Working through an antibody interface on a DUF5348 domain

The surface this antibody covers is a patchwork of strands and loops, with acidic side chains near one end, several exposed tryptophans, and arginines scattered between them. It belongs to the DUF5348 domain-containing protein from Alicyclobacillus. The binder is an Fv, a paired VH and VL. Every structure and every outcome below is computed by a model, not measured at the bench, and whether any of these designs truly binds is unknown.

Target: MRVRKAPMAYDQDLWRWVVEGRDAWYSMRAGEDIEIHLGTTSIRGTIHRDEFWSWYIVVNGVPLGLISGKRYTVTITI
Starting design: VH: EVQLQQSGAELVRPGASVKLSCTASGFTITNYFIHWVKQRPEQGLEWIGRIDPKSGITRYAPKFQDKATITADTSSNTAYLQLSSLTSEDTAVYYCTRTELSEYNGFAYWGQGTTLTVSS VL: DIQMTQTTSSLSASLGDRVTISCRASQDVREFLNWYQQKPDGTVKLLIYYASKLASGVPSRFSGSGSGTDYSLTISNLEQEDIATYFCQQDYVTPSTFGGGTKLEIK

In silico complex, binder last:
Amino acid sequence: MRVRKAPMAYDQDLWRWVVEGRDAWYSMRAGEDIEIHLGTTSIRGTIHRDEFWSWYIVVNGVPLGLISGKRYTVTITI
Amino acid sequence: EVQLQQSGAELVRPGASVKLSCTASGFTITNYFIHWVKQRPEQGLEWIGRIDPKSGITRYAPKFQDKATITADTSSNTAYLQLSSLTSEDTAVYYCTRTELSEYNGFAYWGQGTTLTVSS
Amino acid sequence: DIQMTQTTSSLSASLGDRVTISCRASQDVREFLNWYQQKPDGTVKLLIYYASKLASGVPSRFSGSGSGTDYSLTISNLEQEDIATYFCQQDYVTPSTFGGGTKLEIK
């Protein structure tokens, strides 16, 4: 099942990124697939966490940091 | 030592409201999230919701959205659970809990529980 | 909501035994699975978080395992103080939900 174009925000209590679906909220686990929407286009990658608890995504082998205060629009498979 | 001290047992009538308290010692509540959990013998443990006392932002389980109000008073280092329009289904033990701001994600600390009895 | 099922509601064992308590989720919880101990007096303590990580101050005779929908708590070398009810909790999907509990008694 896919959660499409949902907000994702960092949860300071859980220390995880959380995708806010219409009926339920889903924690992201490191290694999972994620699509980030940027207006009319999107980027696809995997979400990761390093040994210092910093979260990032990997897109075509390139690590891109996630900004903890920013809300992203994402599509994920649950 | 981190402690969550809850208010004493309550006996209330149907239709009334009640406000349960949870006072922290050994830490400042604005640095942590405070959660509330309901326990009944037949229904087990149920997560009610949480508050970030620094911002006042709350989150509730849908079942409790219209039943529960969670607040905090940072000056008294106390979180509160208010329950409205009480019925016999609200008879339970209520716990406040705290998570860690670390690699833990579970409820590391629990209050002693407050027994609420709703009876005519 | 994710339903958490502990099919064994009570369990009896002897001092020194190894026991395993099972927990099943209605869907994959991605190892966001915690275990708690509730003593007869109502005192609750976190034992295991993220399926297998030992919480601070918890004796090493406690261990957790599992993935997907199937998880377990293992207590080796049972001691008198282990008389309690044990609950699993999923923390993957909000609202978080708990298993019904497994009461452990020592013969």

Residues are numbered sequentially along each chain shown. In the starting model, VH sits over target D11 and D13, with R50 forming salt bridges to both, while its third loop reaches toward target R16 and W53. VL covers target R16 and the stretch from W25 to R29, and also reaches E32. Each problem changes the incumbent, the best design so far, which at first is the starting design.

Problem. VH R50Y/S102H changes CDR-H2 and CDR-H3 together. R50 is a long, positive side chain; S102 is small and polar. Can two aromatic rings take their places?

Solution. The variant is inferior by the score, by a wide margin, and the incumbent stays. R50 had salt bridges with target D11 and D13, while S102 only grazed target W15. The model finds no trustworthy placement for the variant. Tyrosine cannot replace the lost positive charge, a likely factor, but the two mutations are not separated here.

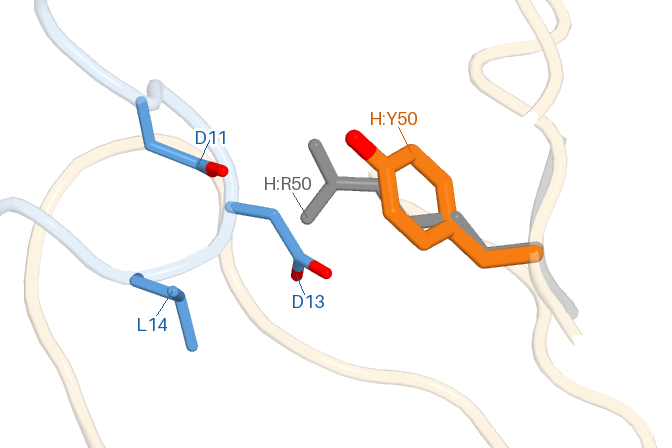
VH R50Y laid onto the earlier design's pose, with the old side chain in gray, the new one in orange and target D11, D13 and L14 in blue. Dashes in these pictures mark polar contacts in a single prediction; the description keeps to bonds found in a majority of the models.

Problem. VL E31H replaces an acid in CDR-L1 with histidine, a ring that is mostly neutral at physiological pH. Does the site accept it?

Solution. Predicted affinity decreases sharply, and the incumbent is kept. E31 had formed a salt bridge with target R29; with histidine, the model no longer gives a dependable pose. The probable reason is the loss of a negative charge facing an arginine.

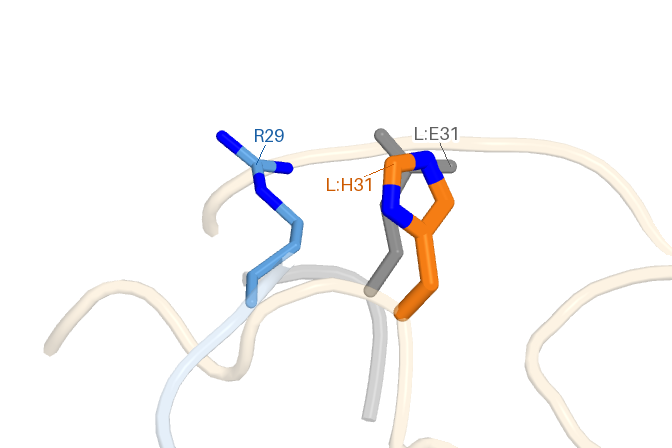
VL E31H laid onto the earlier design's pose, near target R29.

Problem. VL R30K, next door in CDR-L1, exchanges one positive side chain for another. Does the shape of the charged group matter?

Solution. The two designs are level in the prediction, so the incumbent does not change. R30 lay against target R29, despite the like charge, and formed a salt bridge with target E32. K30 keeps both the packing and the salt bridge, adds packing on E32, and its backbone hydrogen-bonds to R29. Conserving the positive charge is probably what makes this swap neutral.

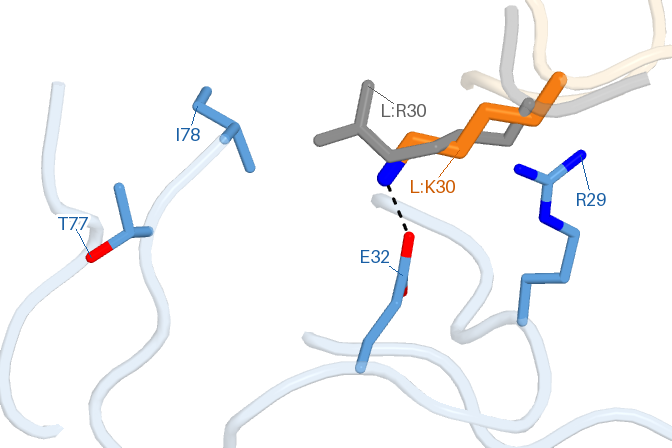
VL R30K, with target R29, E32, T77 and I78.

Problem. VH R50H returns to the CDR-H2 arginine, this time with no accompanying mutation. Is histidine enough of a base to serve there?

Solution. This variant falls far behind in the prediction and is not adopted. The salt bridges from R50 to target D11 and D13 have no reliable counterpart, because the modelled pose is uncertain. Histidine is shorter than arginine and carries much less positive charge, which plausibly suits two acids poorly.

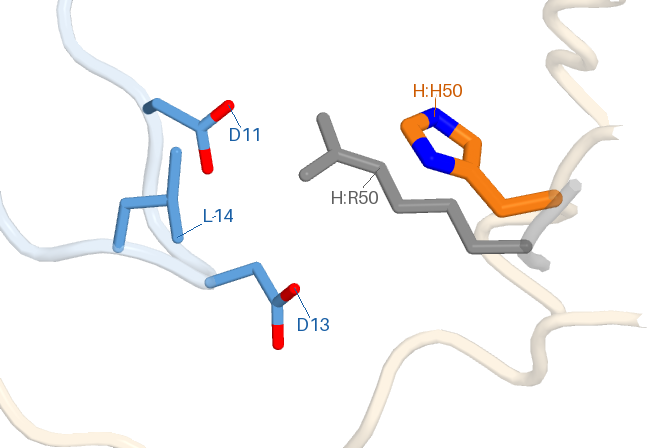
VH R50H, with target D11, D13 and L14.

Problem. VH N105R is combined with VL E31M. The first puts a long, positive side chain in CDR-H3; the second puts an uncharged, greasy one in CDR-L1. What does the pair do?

Solution. It is expected to reduce affinity heavily, and the incumbent remains. N105 had packed on target R16, and E31 had paired with target R29. Neither new side chain is placed with confidence. Both mutations make the charge less favorable beside a target arginine, a reasonable explanation, though the pair cannot say how much each contributes.

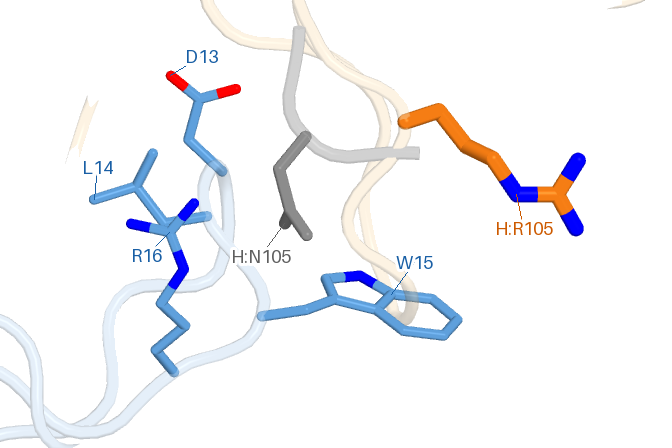
VH N105R laid onto the earlier design's pose, with target D13, L14, W15 and R16.

Problem. VH E100M/VL R30A removes a charge from each chain, one in CDR-H3 and one in CDR-L1. Can the interface do without both?

Solution. The predicted effect is strongly negative, and the variant is dropped. E100 had scarcely met target D13, and M100 has no lasting contact. A30 still rests on target R29 but has lost the salt bridge with E32. Nearby, VL D28 gains a salt bridge with R29 as E31 loses its own, and VH Y104 gains packing on target W53 while N105 leaves R16. Losing the positive charge at VL 30 may contribute, but the test does not isolate it.

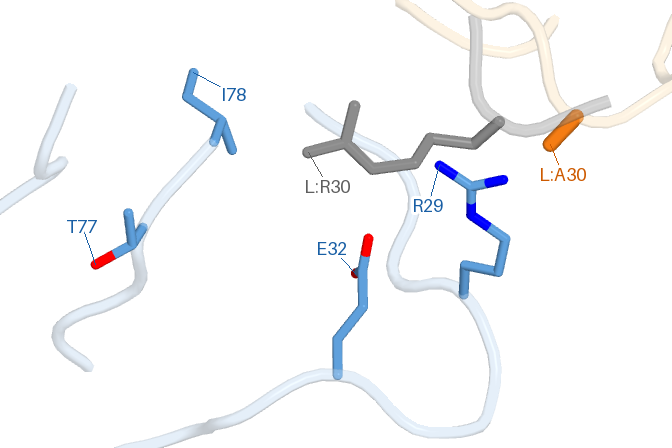
VL R30A, with target R29, E32, T77 and I78.

Problem. VH R50D/VL Y92I reverses a charge in CDR-H2 and trades an aromatic ring for a branched aliphatic side chain in CDR-L3. How does the combination fare?

Solution. Far behind the incumbent in the prediction, which therefore stands. R50 had bridged target D11 and D13; Y92 had packed on target Y26 and S27 and hydrogen-bonded with S27 through its backbone. The variant's pose is too uncertain to read new contacts from. An aspartate facing two aspartates should repel them, but the change at Y92 could also be responsible.

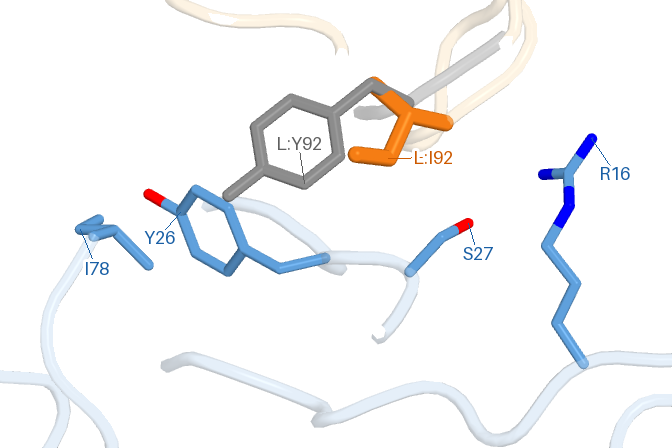
VL Y92I laid onto the earlier design's pose, with target R16, Y26, S27 and I78.

Problem. VH E100D shortens an acidic side chain in CDR-H3 and keeps its charge. Does so small a change register?

Solution. It does: the variant comes out behind in the prediction, by a plain margin rather than a huge one, and is set aside. E100 had only brushed target D13, and D100 holds no steady contact. Elsewhere VH L101 gains packing on target W15, and Y104 gains packing on W53 and a hydrogen bond to R49. Those gains point the other way, so the contacts do not explain the result.

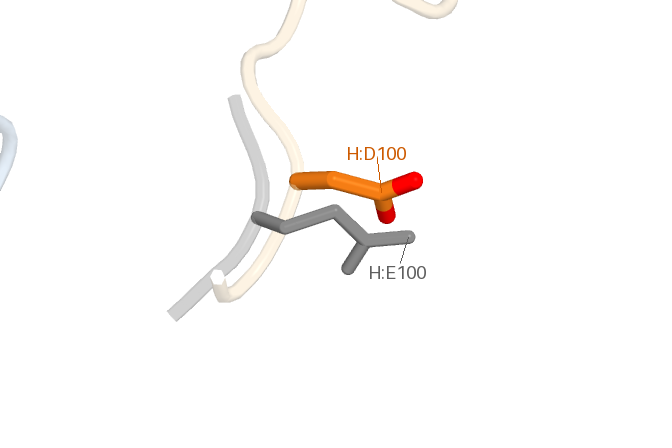
VH E100D, where no target residue is close enough to be drawn.

Problem. VH L101Q, the next position in CDR-H3, turns a greasy side chain into a polar one of similar length. Is that a loss or a gain?

Solution. The variant is superior by the score and becomes the incumbent. L101 had lightly touched target Q12 and W15. Q101 packs properly on Q12, its backbone hydrogen-bonds to W15, and neighboring VH S102 now packs on W15 too. A polar side chain may simply be more at home beside a polar glutamine.

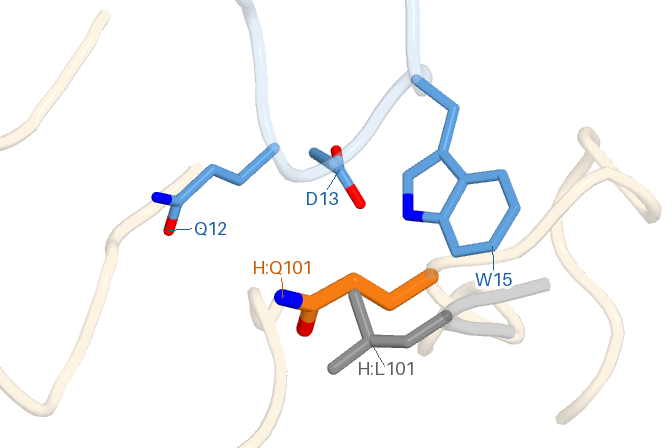
VH L101Q, with target Q12, D13 and W15.

Problem. VL D91S/T94R, built on the Q101 design, alters two CDR-L3 residues: an acid becomes a small neutral side chain, and a small threonine becomes a large positive one. What follows?

Solution. Affinity is predicted to drop steeply, so the Q101 design stays in place. D91 had held target R16 with a salt bridge and a backbone hydrogen bond; T94 had packed on target W25 and paired with it backbone to backbone. No confident arrangement replaces these. Serine cannot supply the charge that faced R16, but the bulk of R94 may matter as well.

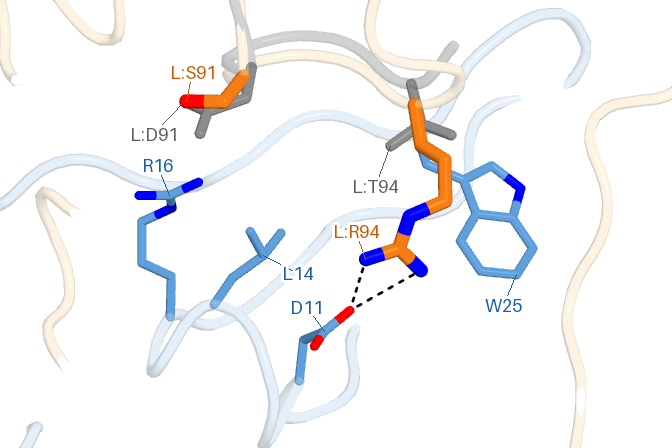
VL D91S and T94R, with target D11, L14, R16 and W25.

Problem. VH F33Y/VL V93A makes two modest changes, adding a hydroxyl in CDR-H1 and trimming a side chain in CDR-L3. Does either chain's contact pattern benefit?

Solution. The pair comes out ahead in the prediction and is carried forward as the incumbent. Yet Y33 packs on target Q12 and D13 just as F33 did, A93 still packs on target Y26 as V93 did, and VH S102 loses its packing on W15. The listed contacts do not account for the improvement, and credit cannot be divided between the two mutations.

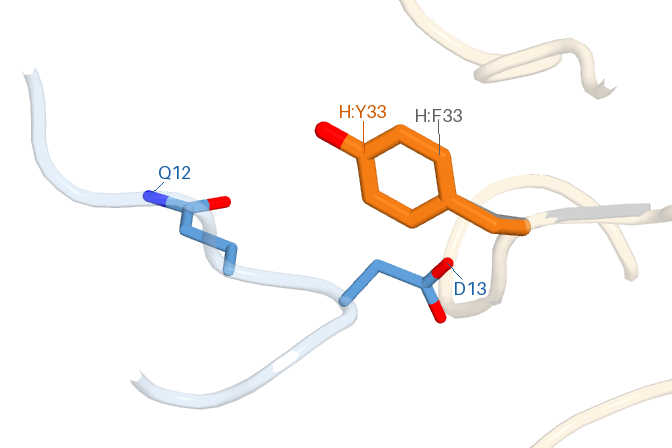
VH F33Y, with target Q12 and D13.

Problem. VH T99D/Y104R places an acid and a base in CDR-H3, where there had been a small polar residue and an aromatic one. Do the new charges help?

Solution. They are expected to reduce affinity severely, and the incumbent holds. T99 had hydrogen-bonded to target D13, and Y104 had packed on target L14 and R16. The variant has no pose worth trusting. Each mutation brings a charge toward a target residue of the same sign, a likely source of repulsion, though either one might dominate.

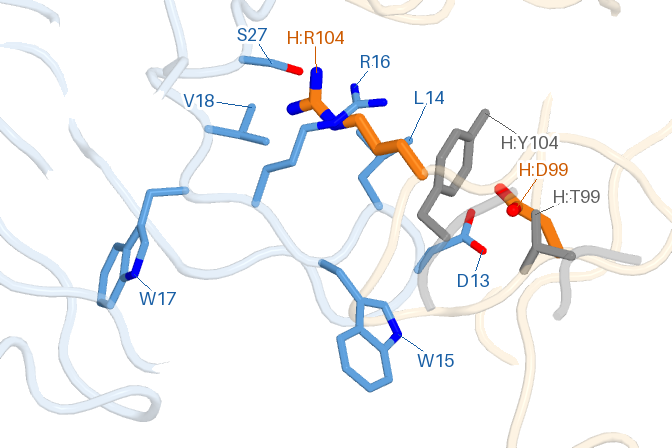
VH T99D and Y104R laid onto the earlier design's pose, with target D13, L14, W15, R16, W17, V18 and S27.

Problem. VL F32Y adds a hydroxyl to an aromatic ring in CDR-L1. Is there a use for it?

Solution. There is, but with no net benefit: the prediction barely separates the two designs, and F32 is retained. F32 had packed on target R16, S27, M28 and R29. Y32 keeps the packing on R16, S27 and R29, and its side chain hydrogen-bonds to the backbone of M28 in place of packing there. Keeping the aromatic ring probably explains the tolerance.

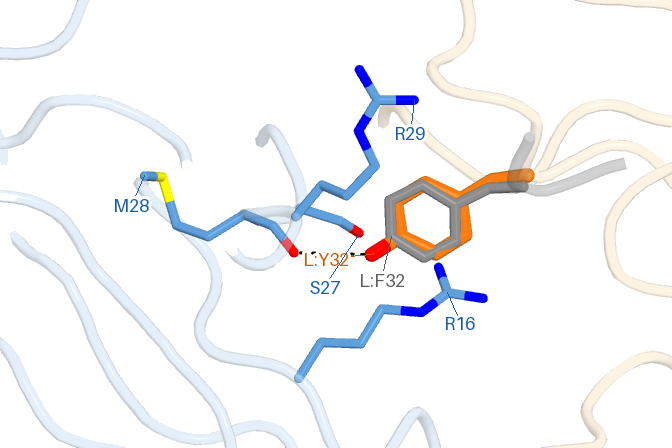
VL F32Y, with target R16, S27, M28 and R29.

Problem. VH F107K replaces an aromatic residue late in CDR-H3 that has no steady contact with the target. Can a lysine there make any difference?

Solution. It can, since the variant is superior by the score and becomes the incumbent. K107 does not touch the target either, but the modelled pose shifts. VH Y32 now packs on target D13, while Y33 packs on D11 and its backbone hydrogen-bonds to D13. In exchange, Y33 leaves Q12, H35 loses its hydrogen bond to D13, and R50 loses its salt bridge there. The effect seems indirect, and the contacts do not show how it arises.

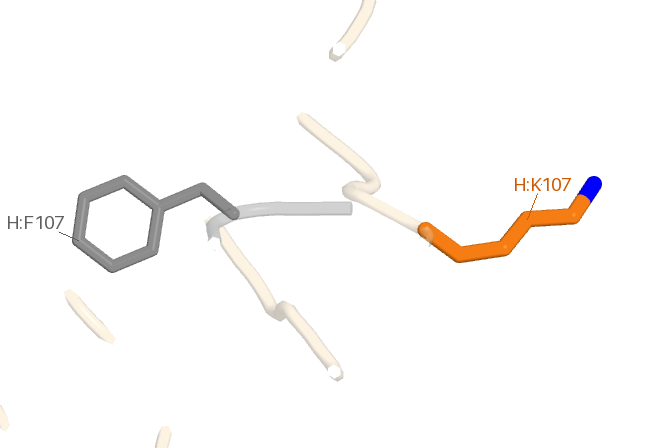
VH F107K, with the old binder laid onto the new pose and no target residue close enough to be drawn.

Problem. VL F32M/A93Y takes an aromatic ring out of CDR-L1 and puts one into CDR-L3. Does it matter which loop carries the ring?

Solution. The variant is much inferior by the score, leaving the incumbent in place. F32 had packed on target R16, S27, M28 and R29, and A93 on target Y26. The model commits to no clear placement for either replacement. A flexible methionine is a poor stand-in for a flat ring, which may be part of the cause; the added bulk at 93 may be another.

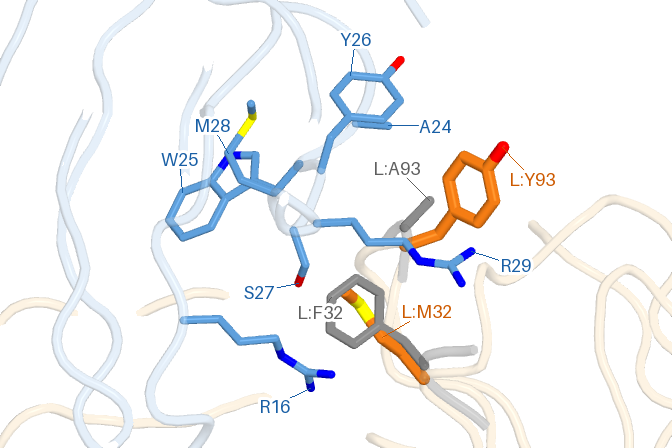
VL F32M and A93Y, with target R16, A24, W25, Y26, S27, M28 and R29.

Problem. VH R59E reverses the charge of a CDR-H2 residue near the edge of the interface. Can the site take an acid?

Solution. The predicted effect is negative and large, and the mutation is not kept. R59 had packed on target W25, whereas E59 comes without a believable pose. Arginine's positive charge and long side chain suit the face of an aromatic ring, and glutamate offers a negative charge instead, which is the likely difficulty.

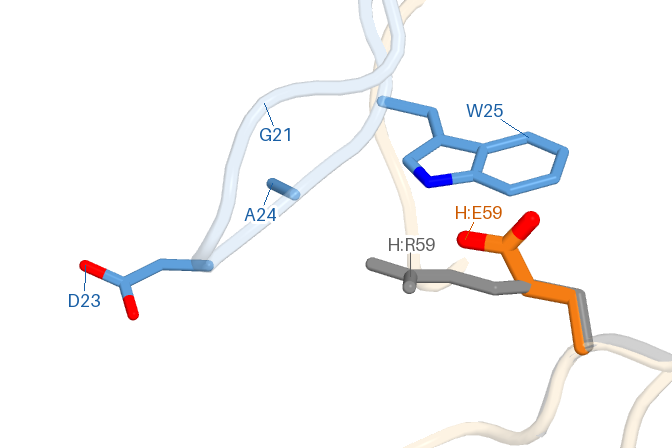
VH R59E laid onto the earlier design's pose, with target G21, D23, A24 and W25.

Problem. VL R30Q tests CDR-L1 position 30 alone, with a side chain that is polar but uncharged. Will hydrogen bonding suffice?

Solution. Apparently not, as predicted affinity decreases by a wide margin and R30 stays. Q30 still packs on target R29 and replaces the salt bridge to E32 with a hydrogen bond; VL Y92 even gains a backbone hydrogen bond to target S27. The missing positive charge opposite E32 is the plainest explanation.

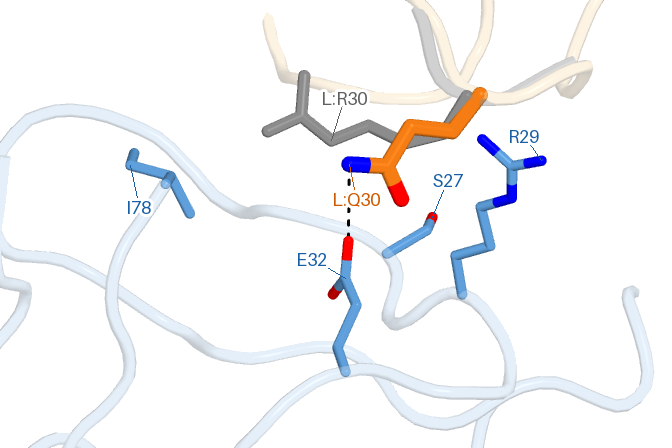
VL R30Q, with target S27, R29, E32 and I78.

Problem. VL D91N changes an acid in CDR-L3 to its neutral, similarly sized amide. Is the shape enough without the charge?

Solution. It comes out far behind in the prediction, and the incumbent is unchanged. N91 keeps the backbone hydrogen bond to target R16 but not the salt bridge. Further away, VH Q101 loses a hydrogen bond to R16, VH E103 its packing on F52, and VL Y50 a hydrogen bond to R49. Loss of the negative charge facing R16 probably lies behind the drop.

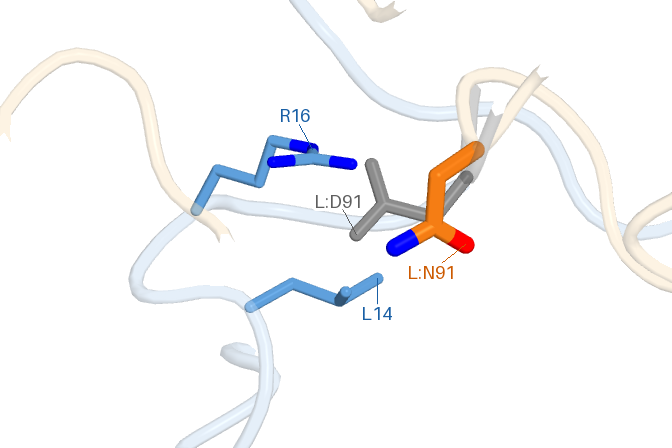
VL D91N, with target L14 and R16.

That was the last problem. The overall best is the F107K design, which carries VH F33Y, L101Q and F107K with VL V93A, and it is predicted to be far better than the starting design.

Final design: VH: EVQLQQSGAELVRPGASVKLSCTASGFTITNYYIHWVKQRPEQGLEWIGRIDPKSGITRYAPKFQDKATITADTSSNTAYLQLSSLTSEDTAVYYCTRTEQSEYNGKAYWGQGTTLTVSS VL: DIQMTQTTSSLSASLGDRVTISCRASQDVREFLNWYQQKPDGTVKLLIYYASKLASGVPSRFSGSGSGTDYSLTISNLEQEDIATYFCQQDYATPSTFGGGTKLEIK

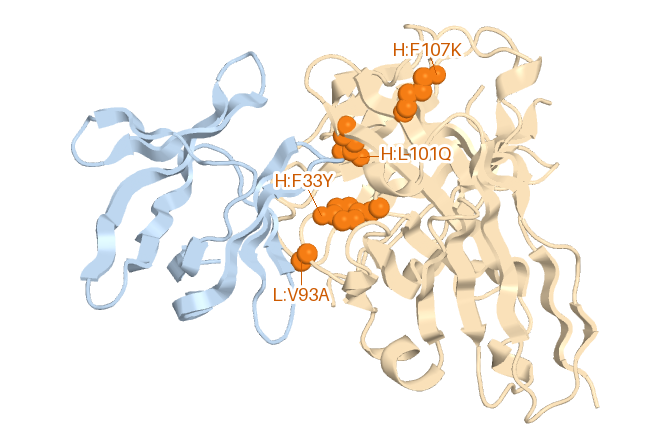
The whole final complex, with the target in pale blue, the binder in pale orange and the side chains that differ from the start as orange spheres.

What do the predictions favor against this target? Above all, charges matched to its own. On VL, position 31 wants an acid for target R29 and position 91 an acid for R16; neutral replacements fail at both, even a close mimic at 91. Position 30 wants a positive charge near E32: lysine serves as well as arginine, glutamine does not. On VH, position 59 favors arginine over glutamate against W25.

VH R50 needs more caution. Histidine alone was predicted to be much worse, but that was before the pose shifted, and the final model lists no contact for R50. Its importance there is untested.

Aromatic and polar contacts fill in the rest. VL 32 accepts phenylalanine or tyrosine over R16, S27 and R29; methionine failed only alongside another mutation. VL Y92 packs on Y26 and S27, though its one replacement was also paired. In CDR-H3, glutamine at 101 is favored over leucine, and glutamate at 100 over aspartate for reasons the contacts do not reveal. F107K is a reminder that a residue away from the target can still matter.

The things to avoid are neutralizing the VL charges that face R16, R29 and E32, and, more tentatively because those tests were paired, placing acids by D11 and D13 or bases by R16.